# Designing a minibinder for an RsbRD domain protein

The target is the RsbT co-antagonist protein RsbRD N-terminal domain-containing protein from Desulfonatronum.

Target sequence: MTNDIIELLKENRSMLVERWTEATLRTYPSESARFYSKEKDQFLNPVGHAMGKGLSEIFDAMLAGLDVQQIRPMLDSMVRIRAVQGFAPSNSLAFLLFIKKIIRDELGAEIQSKGLEKQLAAFEERVDGVLLVAFDVYAQCRQTLSDIKNSEFINRHTQLLKRANLMSEETRLS

Starting binder: GKEEIIAAFKERSMRFIAEGSILFDILQMLAAESGSKEAQEAVKAGFNEFKKIARKLKEIYDLMKQ

Modelled complex:
């Protein structure tokens, strides 16, 4: 077996992705975090399952050395959900960095003993690239939501006034 | 047929549960920002009721699969 960081990460894939998913779900408000982490049934917890699937796909893409633009569609769904949820920008995207600490916490001793620190640093640059693309996605989503919210705010005020007049008109005509 | 109807029920139920979960995430954050303990408790209670609805949908789905 070659002394290769990618092979080491593949050997530990399930554990790393599980830890990454768990850490990410803990960023939600406490009631949701507890539910997303504990509920294993995909039917009852589709959000937790979608997050786990998305992080698994991103991890595999980084292992395969895919270009960050090829990873963008995988990021789009996860980042859009967090942008809609209204997380602050740092909190919305910091979950992508968790994998760096998780790898070091779980595999640091083995990486050191095998002399893989430079290879790990190179892999971690892929994580940085993913984060930069994710920021582009986040910024686009927040701008779109801001434009929609402004339009809906105007429409809501107009519709509320019309609904009040319509209810008054319907009551009179009925 | 029947398998397609059961799959459609599953898909729509899971979509409803996902969208509701996201809504309650938003409501929890907004209630926290407001500083209102009453709003925070109301959102917590609402989320508990939402989870009960999700469990009922799961029960229905399981019965349809029998």
């Amino acid at each position: 077996m070659t002394n290769d960081i990618i092979e080491l990460l593949k050997e530990n894939r399930s554990m790393l992705v599980e830890r990454w998913t768990e850490a990410t779900l803990r960023t939600y408000p406490s009631e949701s975090a507890r539910f997303y982490s504990k509920e294993k049934d995909q039917f009852l917890n589709p959000v937790g399952h979608a997050m786990g699937k998305g992080l698994s796909e991103i991890f595999d893409a980084m292992l395969a050395g895919l270009d960050v633009q090829q990873i963008r569609p995988m990021l789009d769904s996860m980042v859009r959900i967090r942008a809609v949820q209204g997380f602050a920008p740092s909190n919305s995207l910091a979950f992508l960095l968790f994998i760096k600490k998780i790898i070091r916490d779980e595999l640091g001793a083995e990486i050191q003993s095998k002399g893989l620190e430079k290879q790990l640093a190179a892999f971690e640059e892929r994580v940085d690239g993913v984060l930069l693309v994710a920021f582009d996605v986040y910024a686009q989503c927040r701008q779109t939501l801001s434009d929609i919210k402004n339009s809906e705010f105007i429409n809501r005020h107009t519709q509320l006034l019309k609904r009040a007049n319509l209810m008054s008109e319907e009551t009179r005509l009925s | 047929g029947k398998e397609e109807i059961i799959a459609a029920f599953k898909e729509r139920s899971m979509r409803f549960i996902a969208e509701g979960s996201i809504l309650f995430d938003i409501l929890q954050m907004l209630a926290a920002e407001s500083g209102s303990k009453e709003a925070q408790e109301a959102v917590k209670a609402g989320f508990n009721e939402f989870k009960k609805i999700a469990r009922k949908l799961k029960e229905i789905y399981d019965l349809m699969k029998q």

However plausible they look, all structures and binding effects here are computed, not measured.

## Step 1: M14R/M29F

On the binder's first helix, Met14 touches target Gln42 and Phe43, while Met29 touches target Pro29, Gln85 and Phe87. What happens with arginine and phenylalanine?

Prediction: Computed binding drops sharply, and no reliable complex emerges. Added charge or a rigid ring may fit poorly where flexible methionine sits.

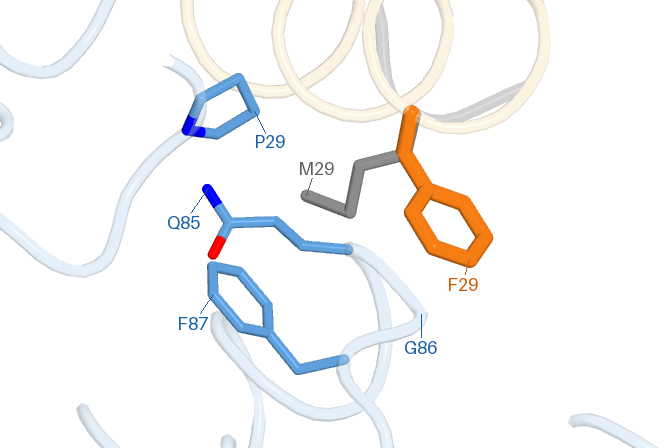
M29F overlaid on the earlier pose near target Pro29, Gln85 and Phe87, with the old side chain gray, the new orange and target residues blue. Dashes in these pictures mark polar contacts in a single prediction; the text follows the consensus of the predictions, so the two can differ.

## Step 2: I26R

Ile26, on the binder's first helix, rests against target Gln85. How does arginine compare?

Prediction: It ranks higher, and I26R enters the working design. Arg26 contacts target Gly86 instead; a long, polar side chain may suit this edge of the interface.

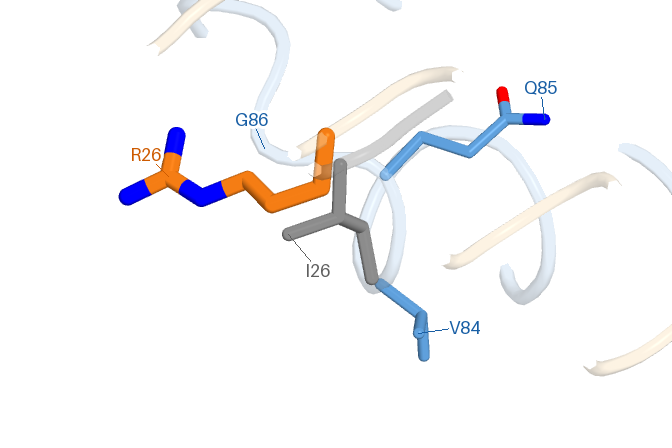
I26R beside target Val84, Gln85 and Gly86.

## Step 3: S21D/D25S

Binder Ser21 touches target Tyr36. One turn along, Asp25 meets target Tyr28 and hydrogen-bonds to Ser32, Tyr36 and Gln85. What if the two trade places?

Prediction: The variant scores far below the working design, with no dependable placement. Moving the carboxylate probably disrupts those bonds and may bury a charge.

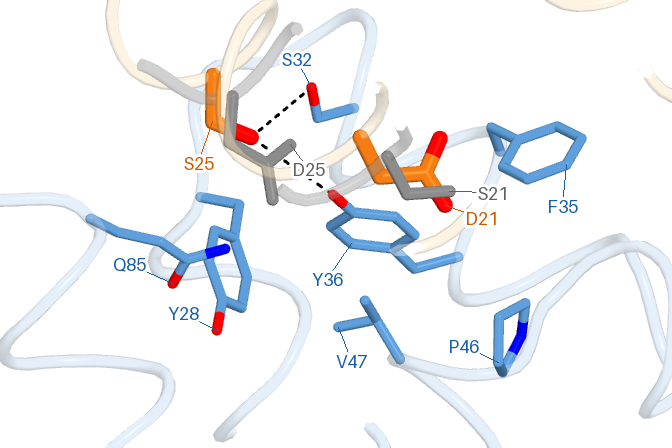
S21D/D25S near target Ser32, Tyr36 and Gln85.

## Step 4: K58A/Y61V

On the binder's second helix, Lys58 forms a salt bridge with target Asp41 and lies against Phe43 and Leu44. Binder Tyr61 also meets Phe43. What do smaller residues do?

Prediction: Computed binding goes down steeply. Both still reach Phe43, but the salt bridge and position 58's contact with Leu44 disappear, which likely contributes.

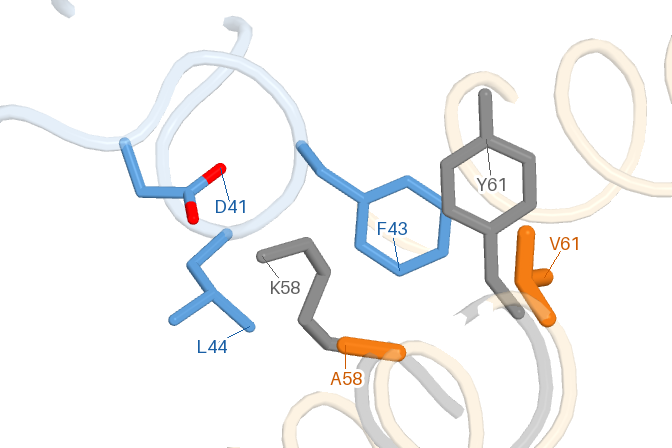
K58A/Y61V beside target Asp41, Phe43 and Leu44.

## Step 5: K51N/K58E

Binder Lys51 lies against target Phe35, and binder Lys58 pairs with target Asp41. How do asparagine and glutamate fare?

Prediction: The pair ranks far lower, leaving the binding geometry uncertain. Glu58 would plausibly repel Asp41, though K51N may also matter.

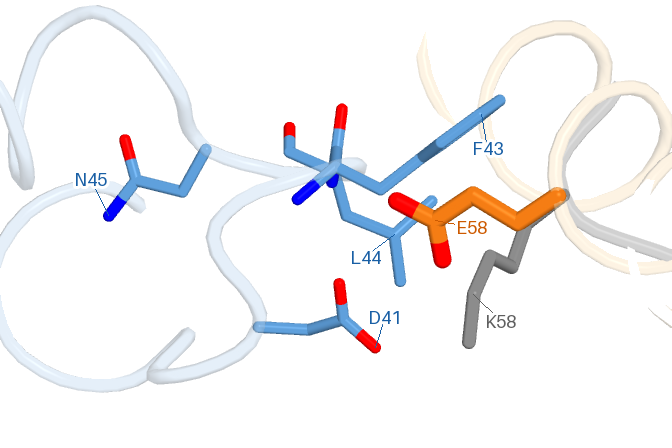
K58E overlaid on the earlier pose near target Asp41, Phe43 and Leu44.

## Step 6: G1S

Gly1, at the binder's tip, makes no lasting target contact. What does serine change?

Prediction: Computed binding stays about level, and the mutation is not kept. Ser1 makes no lasting contact either.

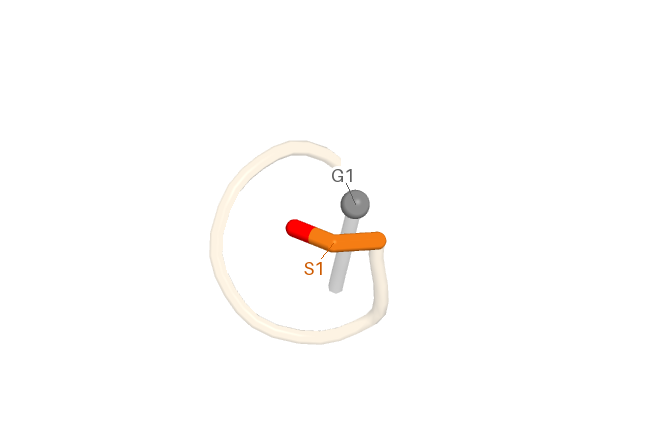
G1S, with no target residue near enough to draw.

## Step 7: I17F/F47G

Binder Ile17 nestles against target Phe43, Leu44 and Pro46. On the other helix, Phe47 covers target Glu31, Ser32 and Phe35. What if the first grows and the second loses its side chain?

Prediction: The design ranks much lower and cannot be placed reliably. Phe17 may crowd the target loop, while glycine removes packing and tends to destabilize helices.

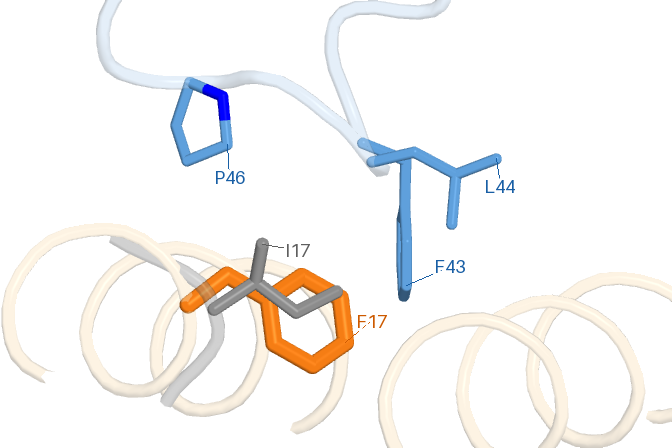
I17F near target Phe43, Leu44 and Pro46.

## Step 8: S21L/F50L

Binder Ser21 touches only target Tyr36, and binder Phe50 has no consistent target contact. What does leucine do at both?

Prediction: Computed binding goes up, and both mutations are kept. Leu21 reaches target Phe35, Tyr36 and Val47, apparently filling a hydrophobic pocket. Leu50 stays off the interface but could contribute through the binder's fold.

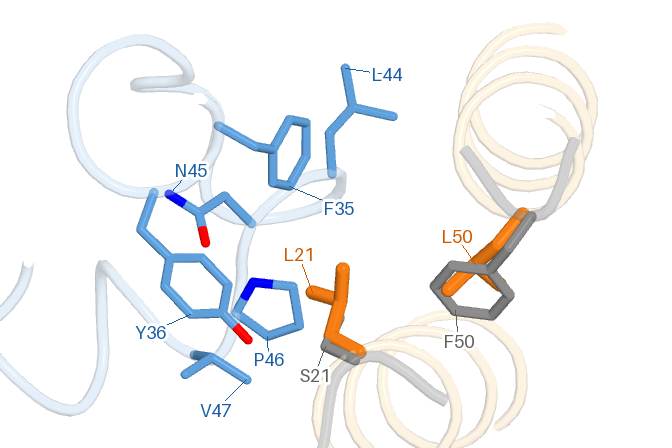
S21L/F50L with target Phe35, Tyr36 and Val47.

## Step 9: D25E/M29I

Binder Asp25 hydrogen-bonds to target Ser32, Tyr36 and Gln85, and binder Met29 now touches target Gln85 and Phe87. How do a longer acid and a branched side chain compare?

Prediction: Together they score above the working design and join it. Glu25 keeps the bonds to Tyr36 and Gln85 but not Ser32, while Ile29 meets target Pro29 and Phe87. Binder Ile22 shifts from target Ile81 to Val84, and binder Gln28 gains target Glu31. This repacking may explain the gain, which cannot be assigned to either mutation.

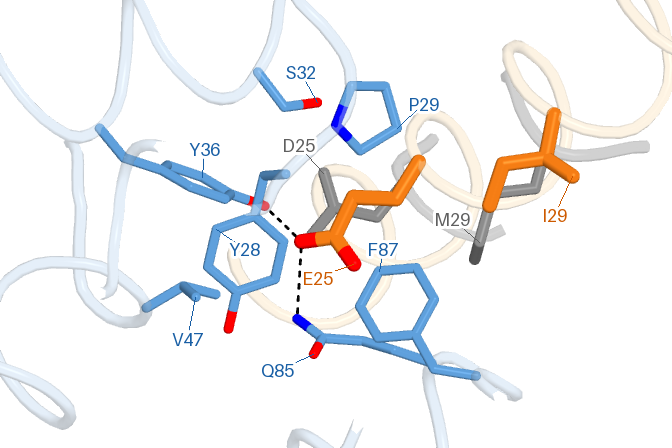
D25E/M29I near target Pro29, Tyr36, Gln85 and Phe87.

## Step 10: R26N/K44Q

Binder Arg26 now only grazes target Val84 and Gln85, while binder Lys44 lies against target Glu31. What if both become neutral amides?

Prediction: Computed binding goes down. Both contacts persist, although binder Gln28 loses its packing against Glu31. Weaker electrostatic attraction to that glutamate is one possible cause.

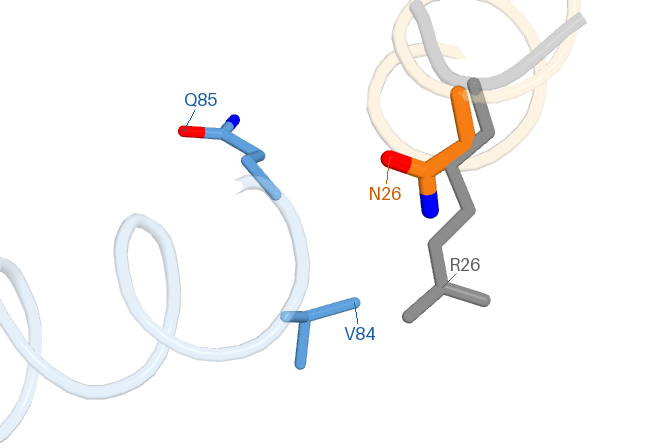
R26N beside target Val84 and Gln85.

## Step 11: A54W

Ala54, on the binder's second helix, lightly brushes target Phe43 and Leu44. What does tryptophan do here?

Prediction: It scores far below alanine, with no trustworthy arrangement of the complex. There is probably too little room for its double ring.

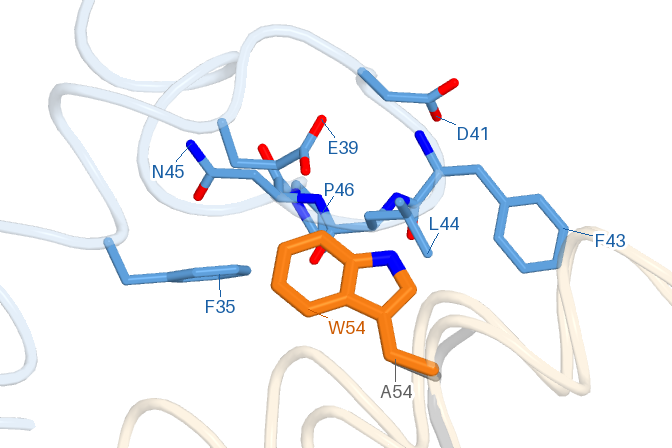
A54W overlaid on the earlier pose near target Phe35, Phe43 and Leu44.

## Step 12: Q28E

Binder Gln28 touches target Pro29 and Glu31, hydrogen-bonding to Ser32 and the Glu31 backbone. How does its charged counterpart fare?

Prediction: The ranking is essentially unchanged, so Gln28 stays. Glu28 adds hydrogen bonds to the backbone of target Ser30 and Ser32, but the cost of stripping water from a charge may offset them.

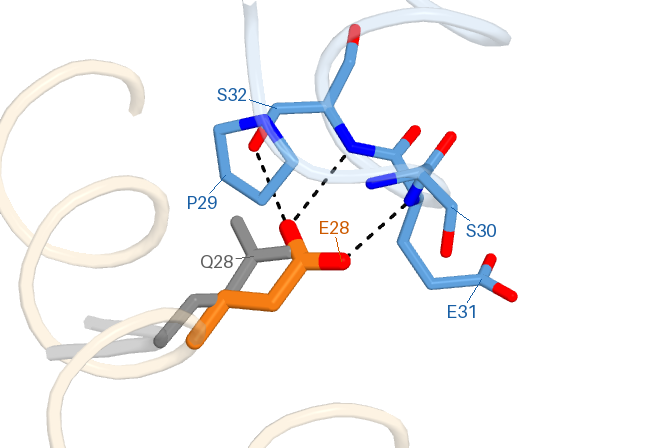
Q28E beside target Pro29, Ser30, Glu31 and Ser32.

## Step 13: A18N/F47Y

Binder Ala18 meets target Pro46, and binder Phe47 covers target Glu31, Ser32 and Phe35. What happens when each gains a polar group?

Prediction: Computed binding falls a long way. Both keep their partners, and only binder Ile22's contact with target Val84 is lost, so contacts explain little. Burying polar groups may be costly.

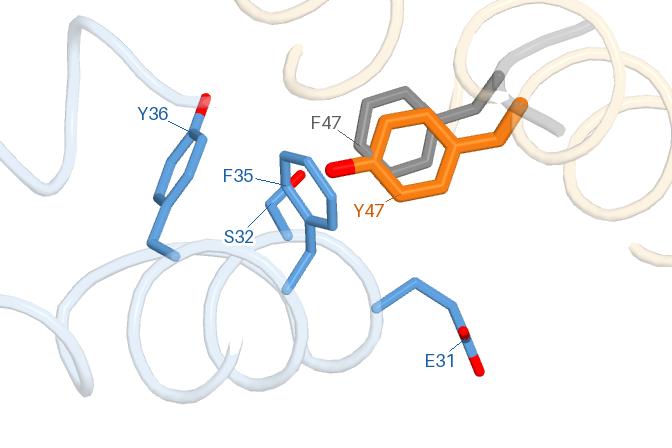
F47Y near target Glu31, Ser32 and Phe35.

## Step 14: A54V

Binder Ala54 just reaches target Phe43 and Leu44. What about the modestly larger valine?

Prediction: It ranks lower. Val54 settles against Leu44, but binder Arg55 loses that contact and binder Ile22 loses target Val84. Even modest bulk seems to nudge the binder out of position.

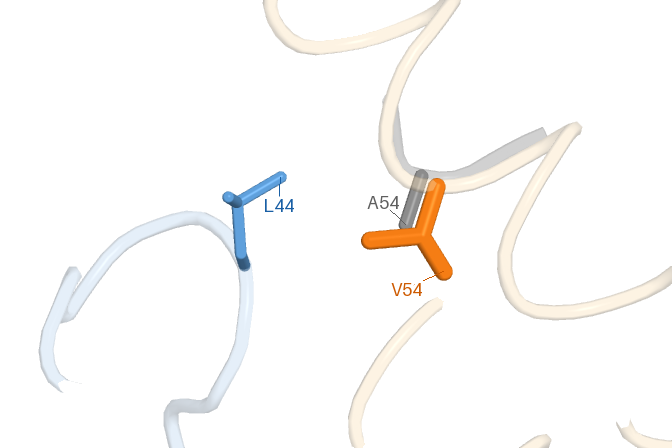
A54V beside target Leu44.

## Step 15: L21F/A54W

Binder Leu21 sits among target Phe35, Tyr36 and Val47, while binder Ala54 skims target Phe43 and Leu44. What if both turn aromatic?

Prediction: The variant scores far below the working design and has no convincing binding mode. A54W alone does likewise, so this says little about Phe21.

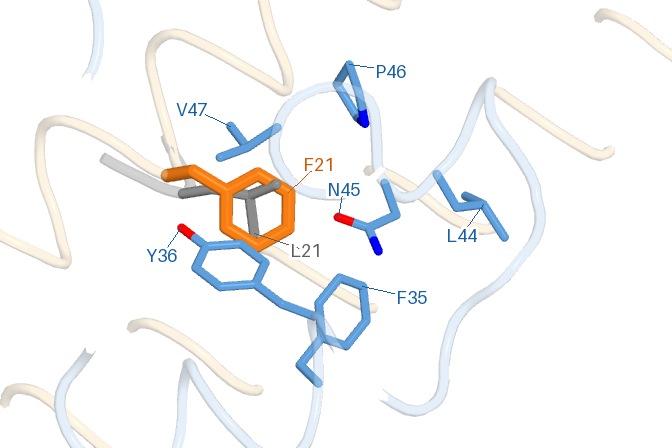
L21F near target Phe35, Tyr36 and Val47.

## Step 16: A18F/L21M

Binder Ala18 touches target Pro46, next to the pocket holding binder Leu21. How do phenylalanine and methionine compare?

Prediction: Computed binding goes down. Phe18 adds target Val47 and Ile81, and Met21 keeps leucine's partners, but binder Ile22, Glu25 and Gln28 each lose an interaction. Extra bulk may displace the helix farther along.

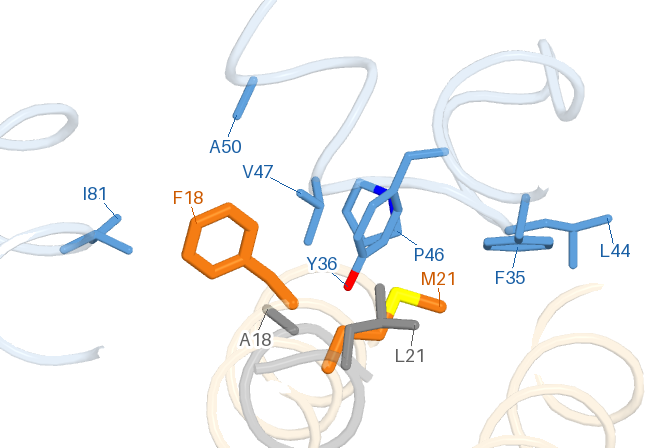
A18F/L21M near target Tyr36, Pro46, Val47 and Ile81.

## Step 17: L21Q/Y61F

Binder Leu21 contacts target Phe35, Tyr36 and Val47, and binder Tyr61 rests on target Phe43. What follows from an amide at 21 and removing the hydroxyl at 61?

Prediction: The design ranks far lower. Gln21 hydrogen-bonds to target Asn45 and the Val47 backbone but leaves Phe35, while binder Glu25 loses its bond to target Gln85. Phe61 still meets Phe43. The new bonds probably cannot replace hydrophobic packing, though Y61F may share responsibility.

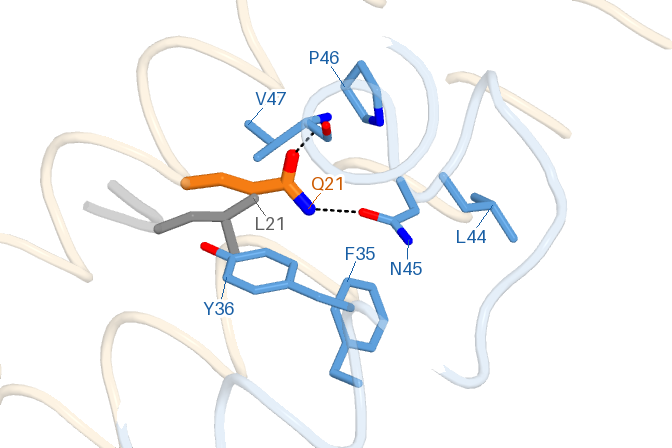
L21Q near target Phe35, Tyr36, Asn45 and Val47.

## The final design: S21L/D25E/I26R/M29I/F50L

The working design from step 9 is the best overall. It ranks far higher than the start, with a confidently predicted interface.

Final sequence: GKEEIIAAFKERSMRFIAEGLILFERLQILAAESGSKEAQEAVKAGFNELKKIARKLKEIYDLMKQ

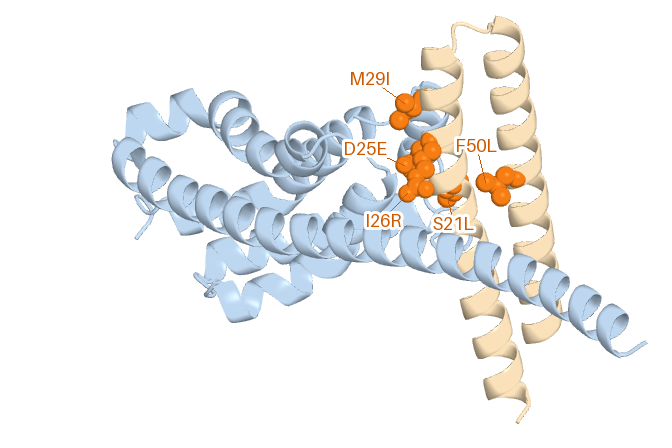
The final complex, with the target pale blue, the binder pale orange and mutated side chains as orange spheres.

## What this target wants

The predictions favor a hydrophobic center: binder Leu21 against target Phe35, Tyr36 and Val47, binder Phe47 on target Phe35, and binder Met14, Ile17, Leu57 and Tyr61 around target Phe43. Binder Ile29 extends this packing to target Pro29 and Phe87.

Around it, they favor matched polar partners: binder Glu25 for target Tyr36 and Gln85, glutamine or glutamate at 28 for target Ser32, and binder Lys58 for target Asp41. Arginine at 26 is the only gain isolated by a single mutation.

They argue against enlarging binder Ala54. Less certainly, because the mutations come in pairs, they disfavor polar residues at 21, larger ones at 18, and replacing Phe47 or Lys58. Extra contacts alone do not ensure stronger predicted binding.